# Nanobody design against a Sphingopyxis Hpt domain

A helical proline marks the binding site on this Hpt domain-containing protein from Sphingopyxis. The starting nanobody gathers its framework, CDR2 and CDR3 around that ring, on a surface of hydrophobic side chains bordered by charged ones. All structures and binding effects described here come from computation, with no measurement behind them.

Target sequence: MSRDLRVAFIESARELADLMRRARCDANWLVAAERLKSLSATFGIIPLIQLAEEAMSGVPGDPVVLREINALVESID

Starting nanobody: QVQLQESGGGLVQAGGSLRLSCAASGTDVSRNDMGWYRQAPGKQREWVAGIFKTGKKMYADFVKGRFTISRDNAKNTVFLQMNSLKPEDTAVYYCNRGIFLISGEDGPWGKGTQVTVSS

Predicted starting complex, target first:
Amino acid sequence: MSRDLRVAFIESARELADLMRRARCDANWLVAAERLKSLSATFGIIPLIQLAEEAMSGVPGDPVVLREINALVESID
Amino acid sequence: QVQLQESGGGLVQAGGSLRLSCAASGTDVSRNDMGWYRQAPGKQREWVAGIFKTGKKMYADFVKGRFTISRDNAKNTVFLQMNSLKPEDTAVYYCNRGIFLISGEDGPWGKGTQVTVSS
């Protein structure tokens, strides 16, 4: 993955994680998580696909899965 | 300076088991998400398993149920218990910080440890 693509991915993933954090309803949580899954699949980031799937199948607004998503996104160099 | 040393590989028959070790220096495994990766000849390096600093464990679909990642913070070491091995698991196995696939140019990769599974 080129540096430009990595930067674009990181910025998009942060935006989607922030949308999940700020979601005001279950539907908005699910839409943002689904978009994060799609983004992660496009770039082949398998553990983030799995975390997004956990967010979609679990309790909307789950602070544990959101914290794990943010931690993974911030570990990408 | 971070250094990672993989060990525990070897030759095993299909159905057998191996336990891989990743000894770390220059970083604390308890403060990092840690991952196992593998690379077979002529293939790209692929993520196998990860353990978050919180202790959460994650696995690639192809190894779920057969492999278990763990860590011993006192020994600053991460493990991969591999059971029910298949010839398709033959590869050099590496550990690294993080739990996702990054470009192979980044981060310190060790020499890895060869796992060979005979049919």

Numbering is sequential along each chain, not by an antibody scheme. Every edit is in the binder, and each trial is made on and compared with the best design so far, called the current lead.

## CDR2 and the central hydrophobic patch

Trial 1 combines F52R and Y59N in CDR2 with I99W in CDR3. F52 rests on target L51 and E68, the Y59 backbone hydrogen-bonds to target Q50, and I99 touches target L72. The set is predicted to be very harmful. No reliable pose emerges, so any damage from burying a charge or adding bulk is conjecture.

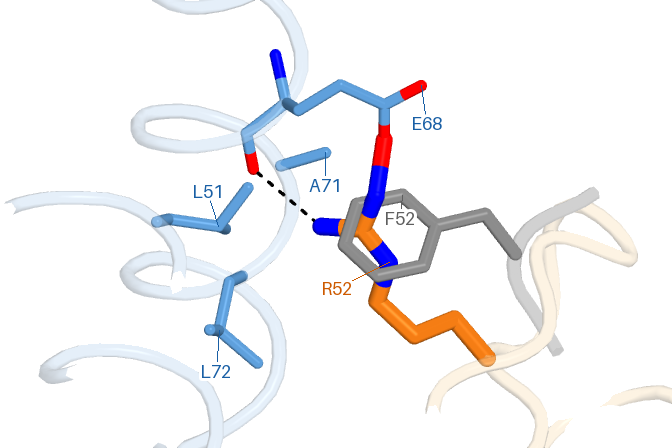
F52R near target L51, E68, A71 and L72, with the old side chain gray, the new one orange and target residues blue. Only one of the repeated predictions is pictured each time, with dashes for its possible hydrogen bonds; a bond that most other predictions lack is treated as absent in the text.

Trial 2 makes F52L along with S103P and G107E in CDR3. F52 lies against target L51 and E68, S103 grazes target M1, and G107 has no steady partner. These edits are predicted to be harmless, without gain, and the lead stays. L52 only brushes target E68 and L72, while P103 leans on M1 and E107 stays free. Binder K56 reaches target L51 and binder D33 hydrogen-bonds to target S75, perhaps making up for the smaller side chain at 52.

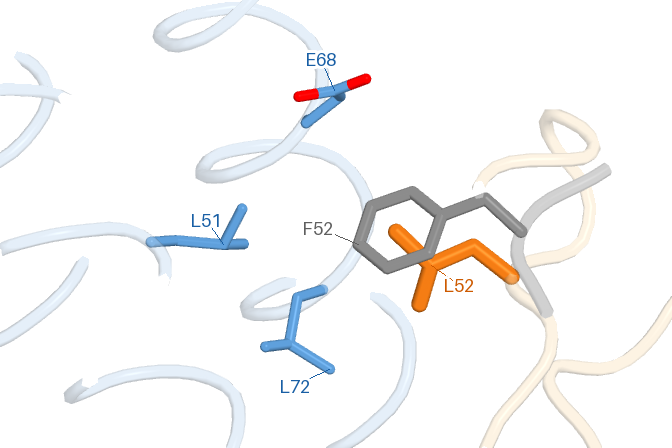
F52L beside target L51, E68 and L72.

Trial 3 pairs K56N in CDR2 with D106E in CDR3. K56 forms a salt bridge with target E54 and lies along E68, while D106 forms one with target R6. The pair is predicted to be severely harmful, and its placement is uncertain. Glutamate keeps its charge but asparagine is neutral, making K56N the likelier cause.

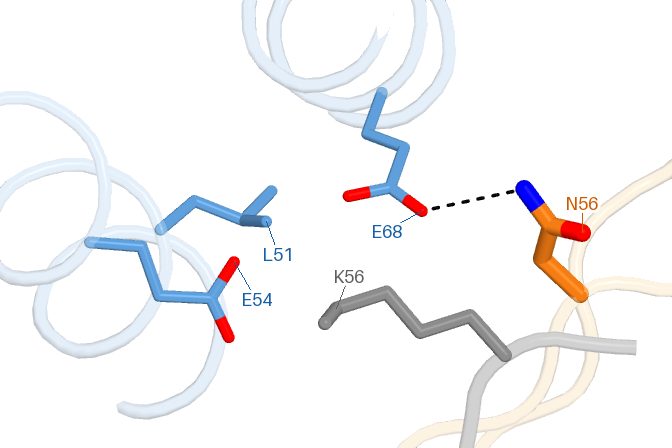
K56N with target L51, E54 and E68.

In trial 4, K56R changes the partner of target E54 and E68, and F100M replaces a CDR3 ring that covers target I45, P47, L72 and I76. The outcome is predicted to be harmful. Without a dependable pose the edits cannot be separated, but keeping a positive charge at 56 is not enough in this combination.

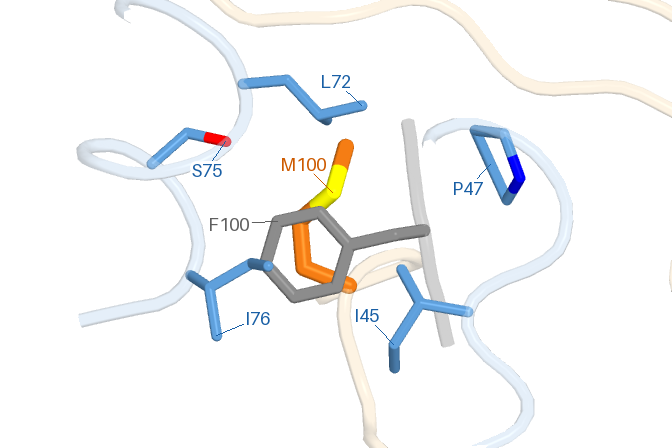
F100M among target I45, P47, L72, S75 and I76.

Trial 5 tries M58V in CDR2 together with I99W. M58 spans target P47, Q50 and L51, and I99 meets target L72. This is predicted to be highly harmful, with no convincing pose. Valine may lack methionine's reach, and tryptophan, also present in trial 1, may be too large.

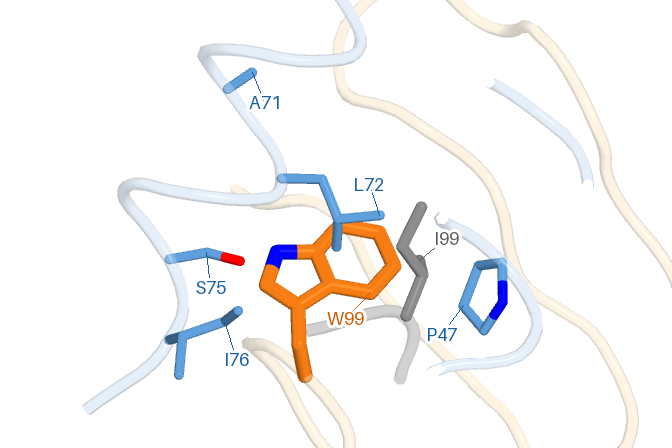
I99W, overlaid on the lead's pose, with target P47, A71, L72, S75 and I76.

## CDR1, CDR3 and the target's chain ends

Trial 6 brings D33I in CDR1 together with I99V and S103F. D33 skims target A71, I99 contacts target L72, and S103 skims target M1. The combination is predicted to be helpful and becomes the current lead. I33 settles on target A71 and L72, V99 on P47 and L72, and F103 among L5, R6, F9, F43 and I76. Binder W47 also reaches target Q50, while F100 leaves target I45. Swapping polar side chains for hydrophobic ones probably buries more nonpolar surface, though no single edit can take the credit.

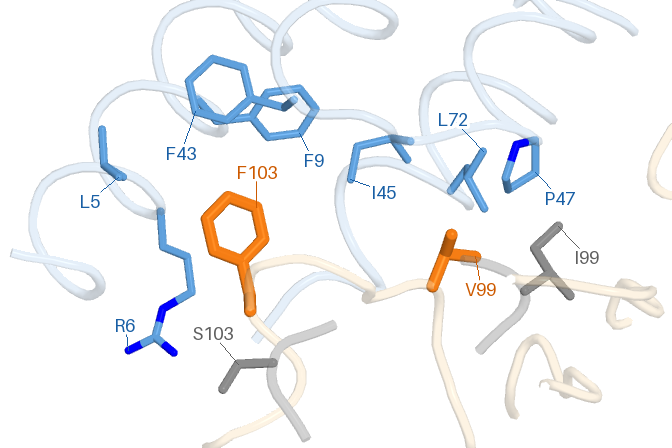
S103F and I99V with target L5, R6, F9, F43, I45, P47 and L72.

Trial 7 edits CDR3 with F100Q and I102V. By now F100 has no steady target contact, and I102 rests on target F43. Together they are predicted to be helpful, and both carry forward. Q100 just reaches target D77 and V102 just reaches F43, but the V99 backbone gains hydrogen bonds to target S75 and D77. The loop seems to settle along the target's C-terminus, which may outweigh the packing lost by binder W47, F52 and F103 on target Q50, L51 and F9, respectively.

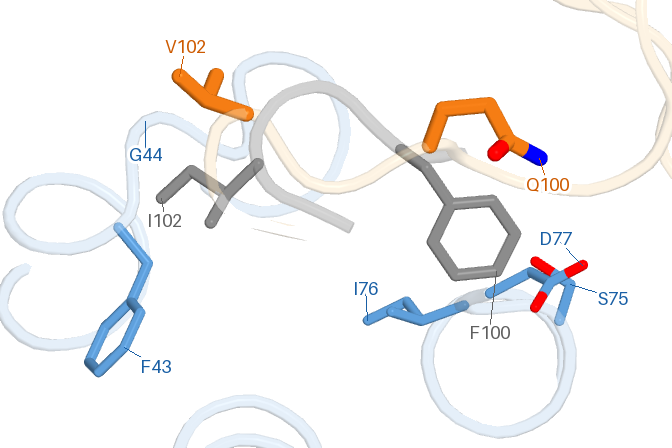
I102V and F100Q near target F43, G44, S75, I76 and D77.

## The acidic edge and its neighbors

Trial 8 makes F52Q and Y59I. F52 now covers target E68 and L72, and Y59 still bonds to target Q50 through its backbone. The pair is predicted to be harmful. I59 preserves that bond, whereas Q52 touches only E68. Binder M58 loses target Q50 as W47 regains it. A polar side chain at 52 may suit this partly nonpolar surface poorly.

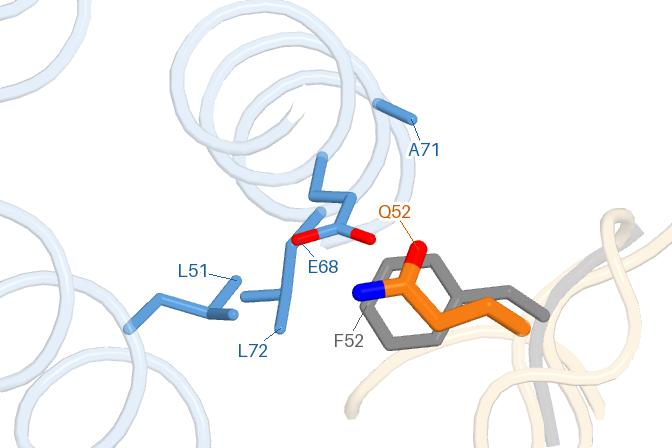
F52Q beside target L51, E68, A71 and L72.

Trial 9 consists of K56I and V102L. K56 now makes salt bridges with target E54 and E68, and V102 lightly touches target F43. These edits are predicted to be very harmful, and no trustworthy complex forms. Isoleucine cannot pair with glutamates, a plausible explanation.

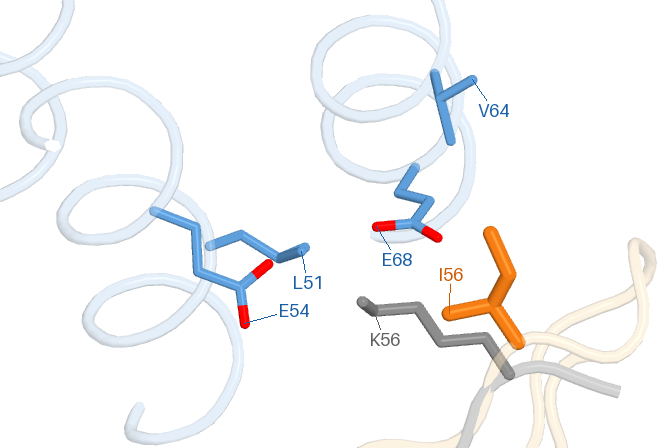
K56I with target L51, E54, V64 and E68.

Trial 10 applies F52L with F103P. F52 sits on target E68 and L72, while F103 in this lead rests on target M1. The exchange is predicted to be harmless but no improvement, so it is not kept. L52 retains E68, P103 has no steady contact, and binder V102 takes over M1. Neither ring appears essential here. Since leucine also leaves L72, that lost contact alone is unlikely to explain trial 8.

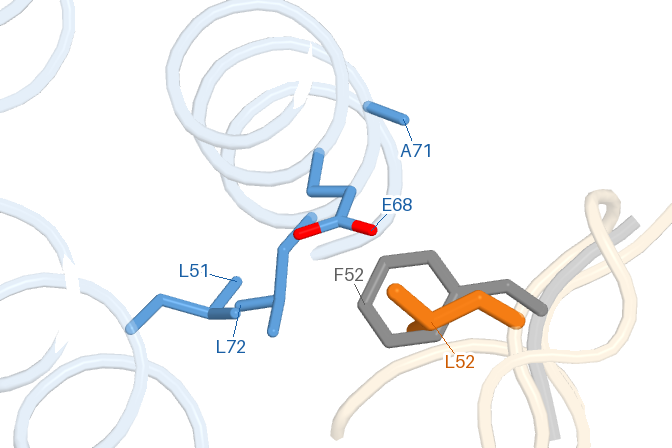
F52L near target L51, E68, A71 and L72.

Trial 11 introduces I33R, F52D and F103I. I33 covers target A71 and L72, F52 covers E68 and L72, and F103 touches M1. The set is predicted to be strongly harmful, leaving the pose unresolved. Both new charges would face hydrophobic surface, and D52 could also repel target E68.

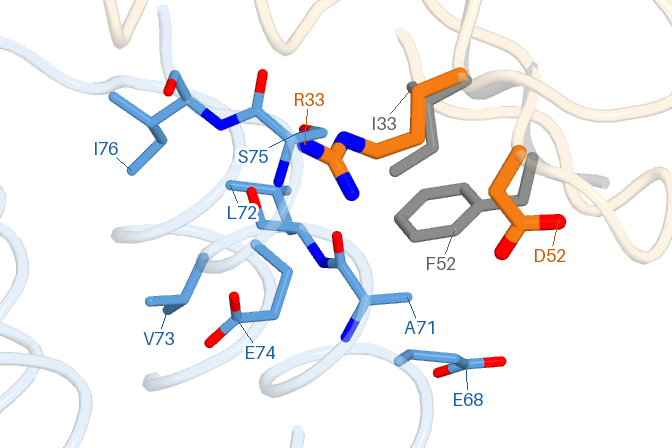
I33R and F52D, overlaid on the lead's pose, with target E68, A71, L72 and S75.

## CDR3 along the C-terminus, and the flanking contacts

Trial 12 makes L101T and E105G in CDR3. L101 touches target M1, R6, I45 and I76, and its backbone bonds to that of D77. E105 has no steady partner. The pair is predicted to be helpful and gives the new lead. T101 keeps I45, I76 and the backbone bond, and adds a side-chain hydrogen bond to the D77 backbone. G105 makes no steady contact, but binder G104 now bonds to the D77 backbone too. Binder F103 regains target F9, while V99 leaves target P47. Threonine's hydroxyl and glycine's flexibility may together improve the loop's fit.

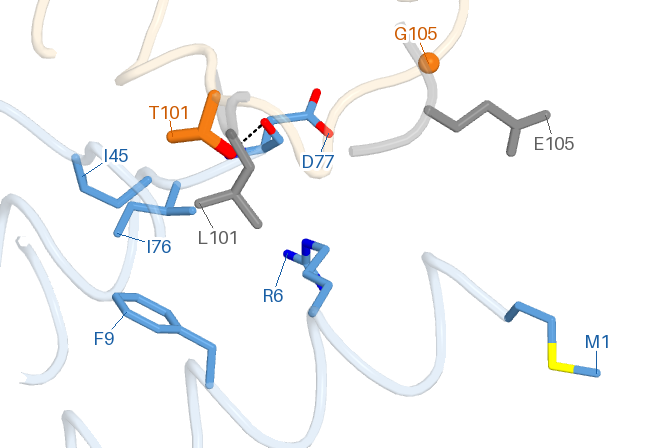
L101T and E105G with target M1, R6, F9, I45, I76 and D77.

Trial 13 tests M58I and V99T. M58 lies across target P47, Q50 and L51. V99 contacts target L72 and I76, with backbone bonds to S75 and D77. Modest as they look, the edits are predicted to be very harmful, and no credible pose remains. Branching at 58 may fit badly, as suspected in trial 5, or a hydroxyl at 99 may be costly to bury.

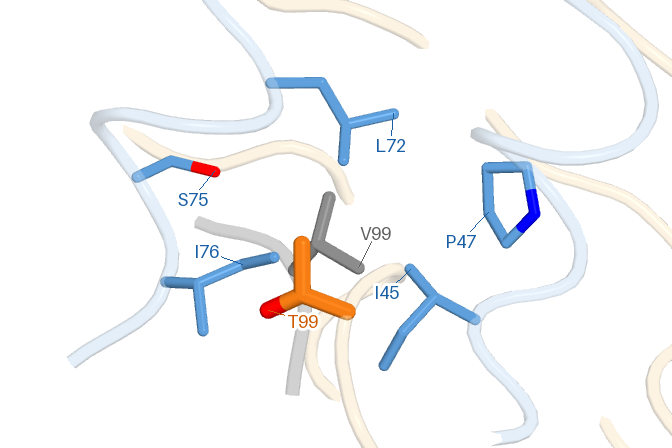
V99T among target I45, P47, L72, S75 and I76.

In trial 14, K56L replaces the lysine between target E54 and E68, and V102D replaces a valine grazing target F43. The result is predicted to be severely harmful, with an unreliable pose. Lost salt bridges and a charge beside an aromatic ring could each contribute.

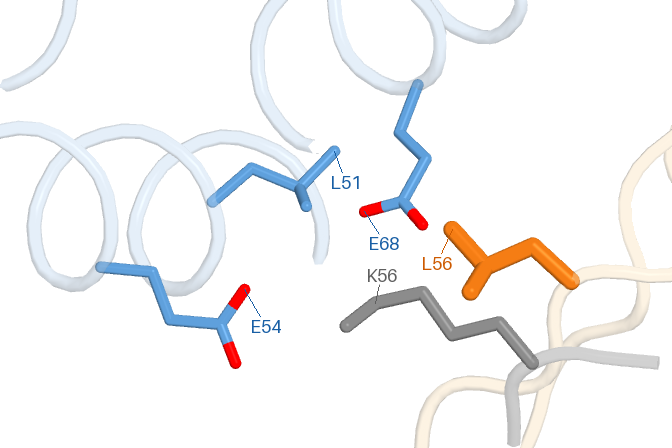
K56L beside target L51, E54 and E68.

Trial 15 restores starting residues with I33D and Q100F. I33 rests on target A71 and L72, and Q100 on target D77. Reverting them is predicted to be highly harmful. D33 only skims A71 and S75, while F100 moves onto target G44, I45 and P47, and binder V102 onto I45. Binder V99 loses its hydrogen bonds to target S75, and F52 loses target L72. The new packing apparently cannot repay these losses.

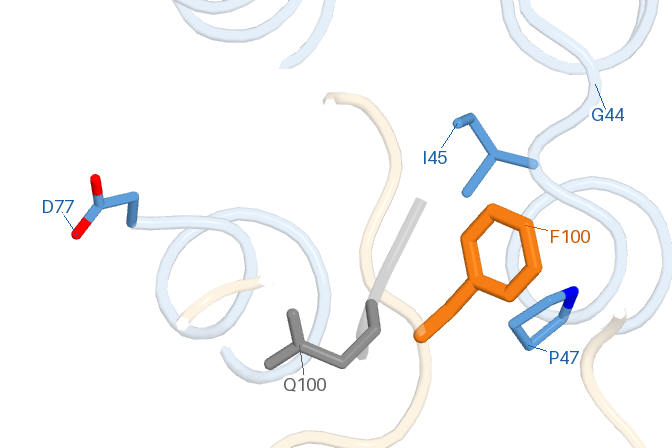
Q100F near target G44, I45, P47 and D77.

Trial 16 enlarges aromatic rings with F52W and F103W. F52 touches target E68 and L72, and F103 sits among target L5, R6, F9 and F43. The pair is predicted to be very harmful. W52 adds target L51 and a hydrogen bond to the E68 backbone, while W103 trades L5 and F9 for S2. Binder V99 regains target P47, but it and T101 lose I76, and G104 loses its bond to D77. The extra bulk may pry CDR3 away from the C-terminus.

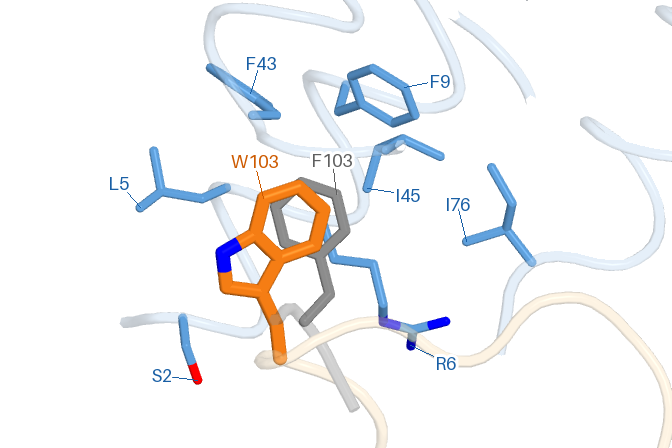
F103W with target S2, L5, R6, F9, F43, I45 and I76.

Trial 17 combines K56G with G98Y in CDR3. K56 pairs with target E54 and E68, and G98 lies just within reach of target S75. This is predicted to be strongly harmful, and the binder finds no reliable position. Glycine forfeits the salt bridges, and tyrosine may crowd the loop.

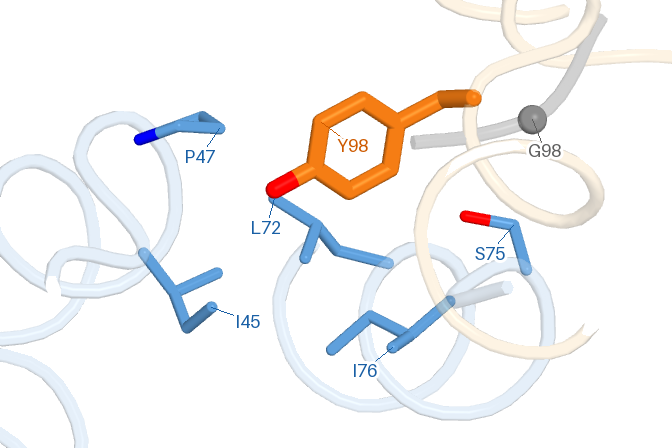
G98Y, overlaid on the lead's pose, with target P47, A71, L72, S75 and I76.

## The complete interface

The best design is the lead from trial 12, carrying D33I, I99V, F100Q, L101T, I102V, S103F and E105G. It is predicted to bind far better than the start, and its interface is modelled with confidence.

Final nanobody: QVQLQESGGGLVQAGGSLRLSCAASGTDVSRNIMGWYRQAPGKQREWVAGIFKTGKKMYADFVKGRFTISRDNAKNTVFLQMNSLKPEDTAVYYCNRGVQTVFGGDGPWGKGTQVTVSS

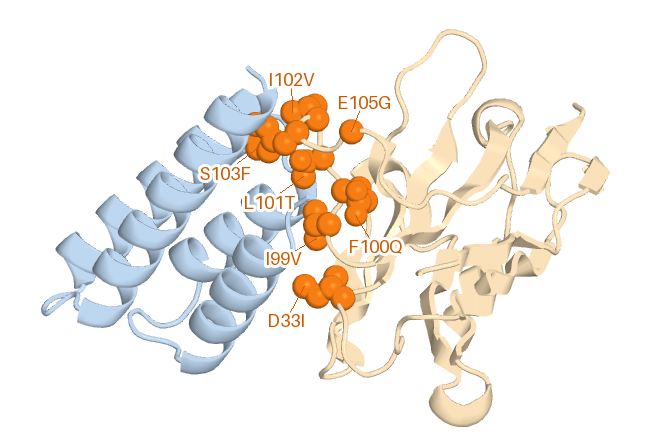
The final complex, with the target pale blue, the binder pale orange and side chains that differ from the start as orange spheres.

## What the target wants

The predictions favor hydrophobic cover for the central patch: binder I33 on target A71 and L72, V99 on L72 and I76, and the unedited W47 and M58 around P47 and Q50. Binder position 52 accepts phenylalanine or leucine. F103 suits the patch of target L5, R6, F9 and F43, although proline is tolerated in earlier leads.

They also favor binder K56 between target E54 and E68, and a CDR3 that follows the target's C-terminus. There the V99, T101 and G104 backbones and the T101 hydroxyl hydrogen-bond to target S75 or D77, with polar Q100 alongside.

Edits always came in groups, so the cautions are inferences. The predictions argue against replacing K56, branching at 58, charge at 33, polar or charged residues at 52, threonine at 99, aspartate at 102, and bulky rings at 98 to 100. They also disfavor tryptophans at 52 and 103 together, and any added packing that costs CDR3 its backbone hydrogen bonds.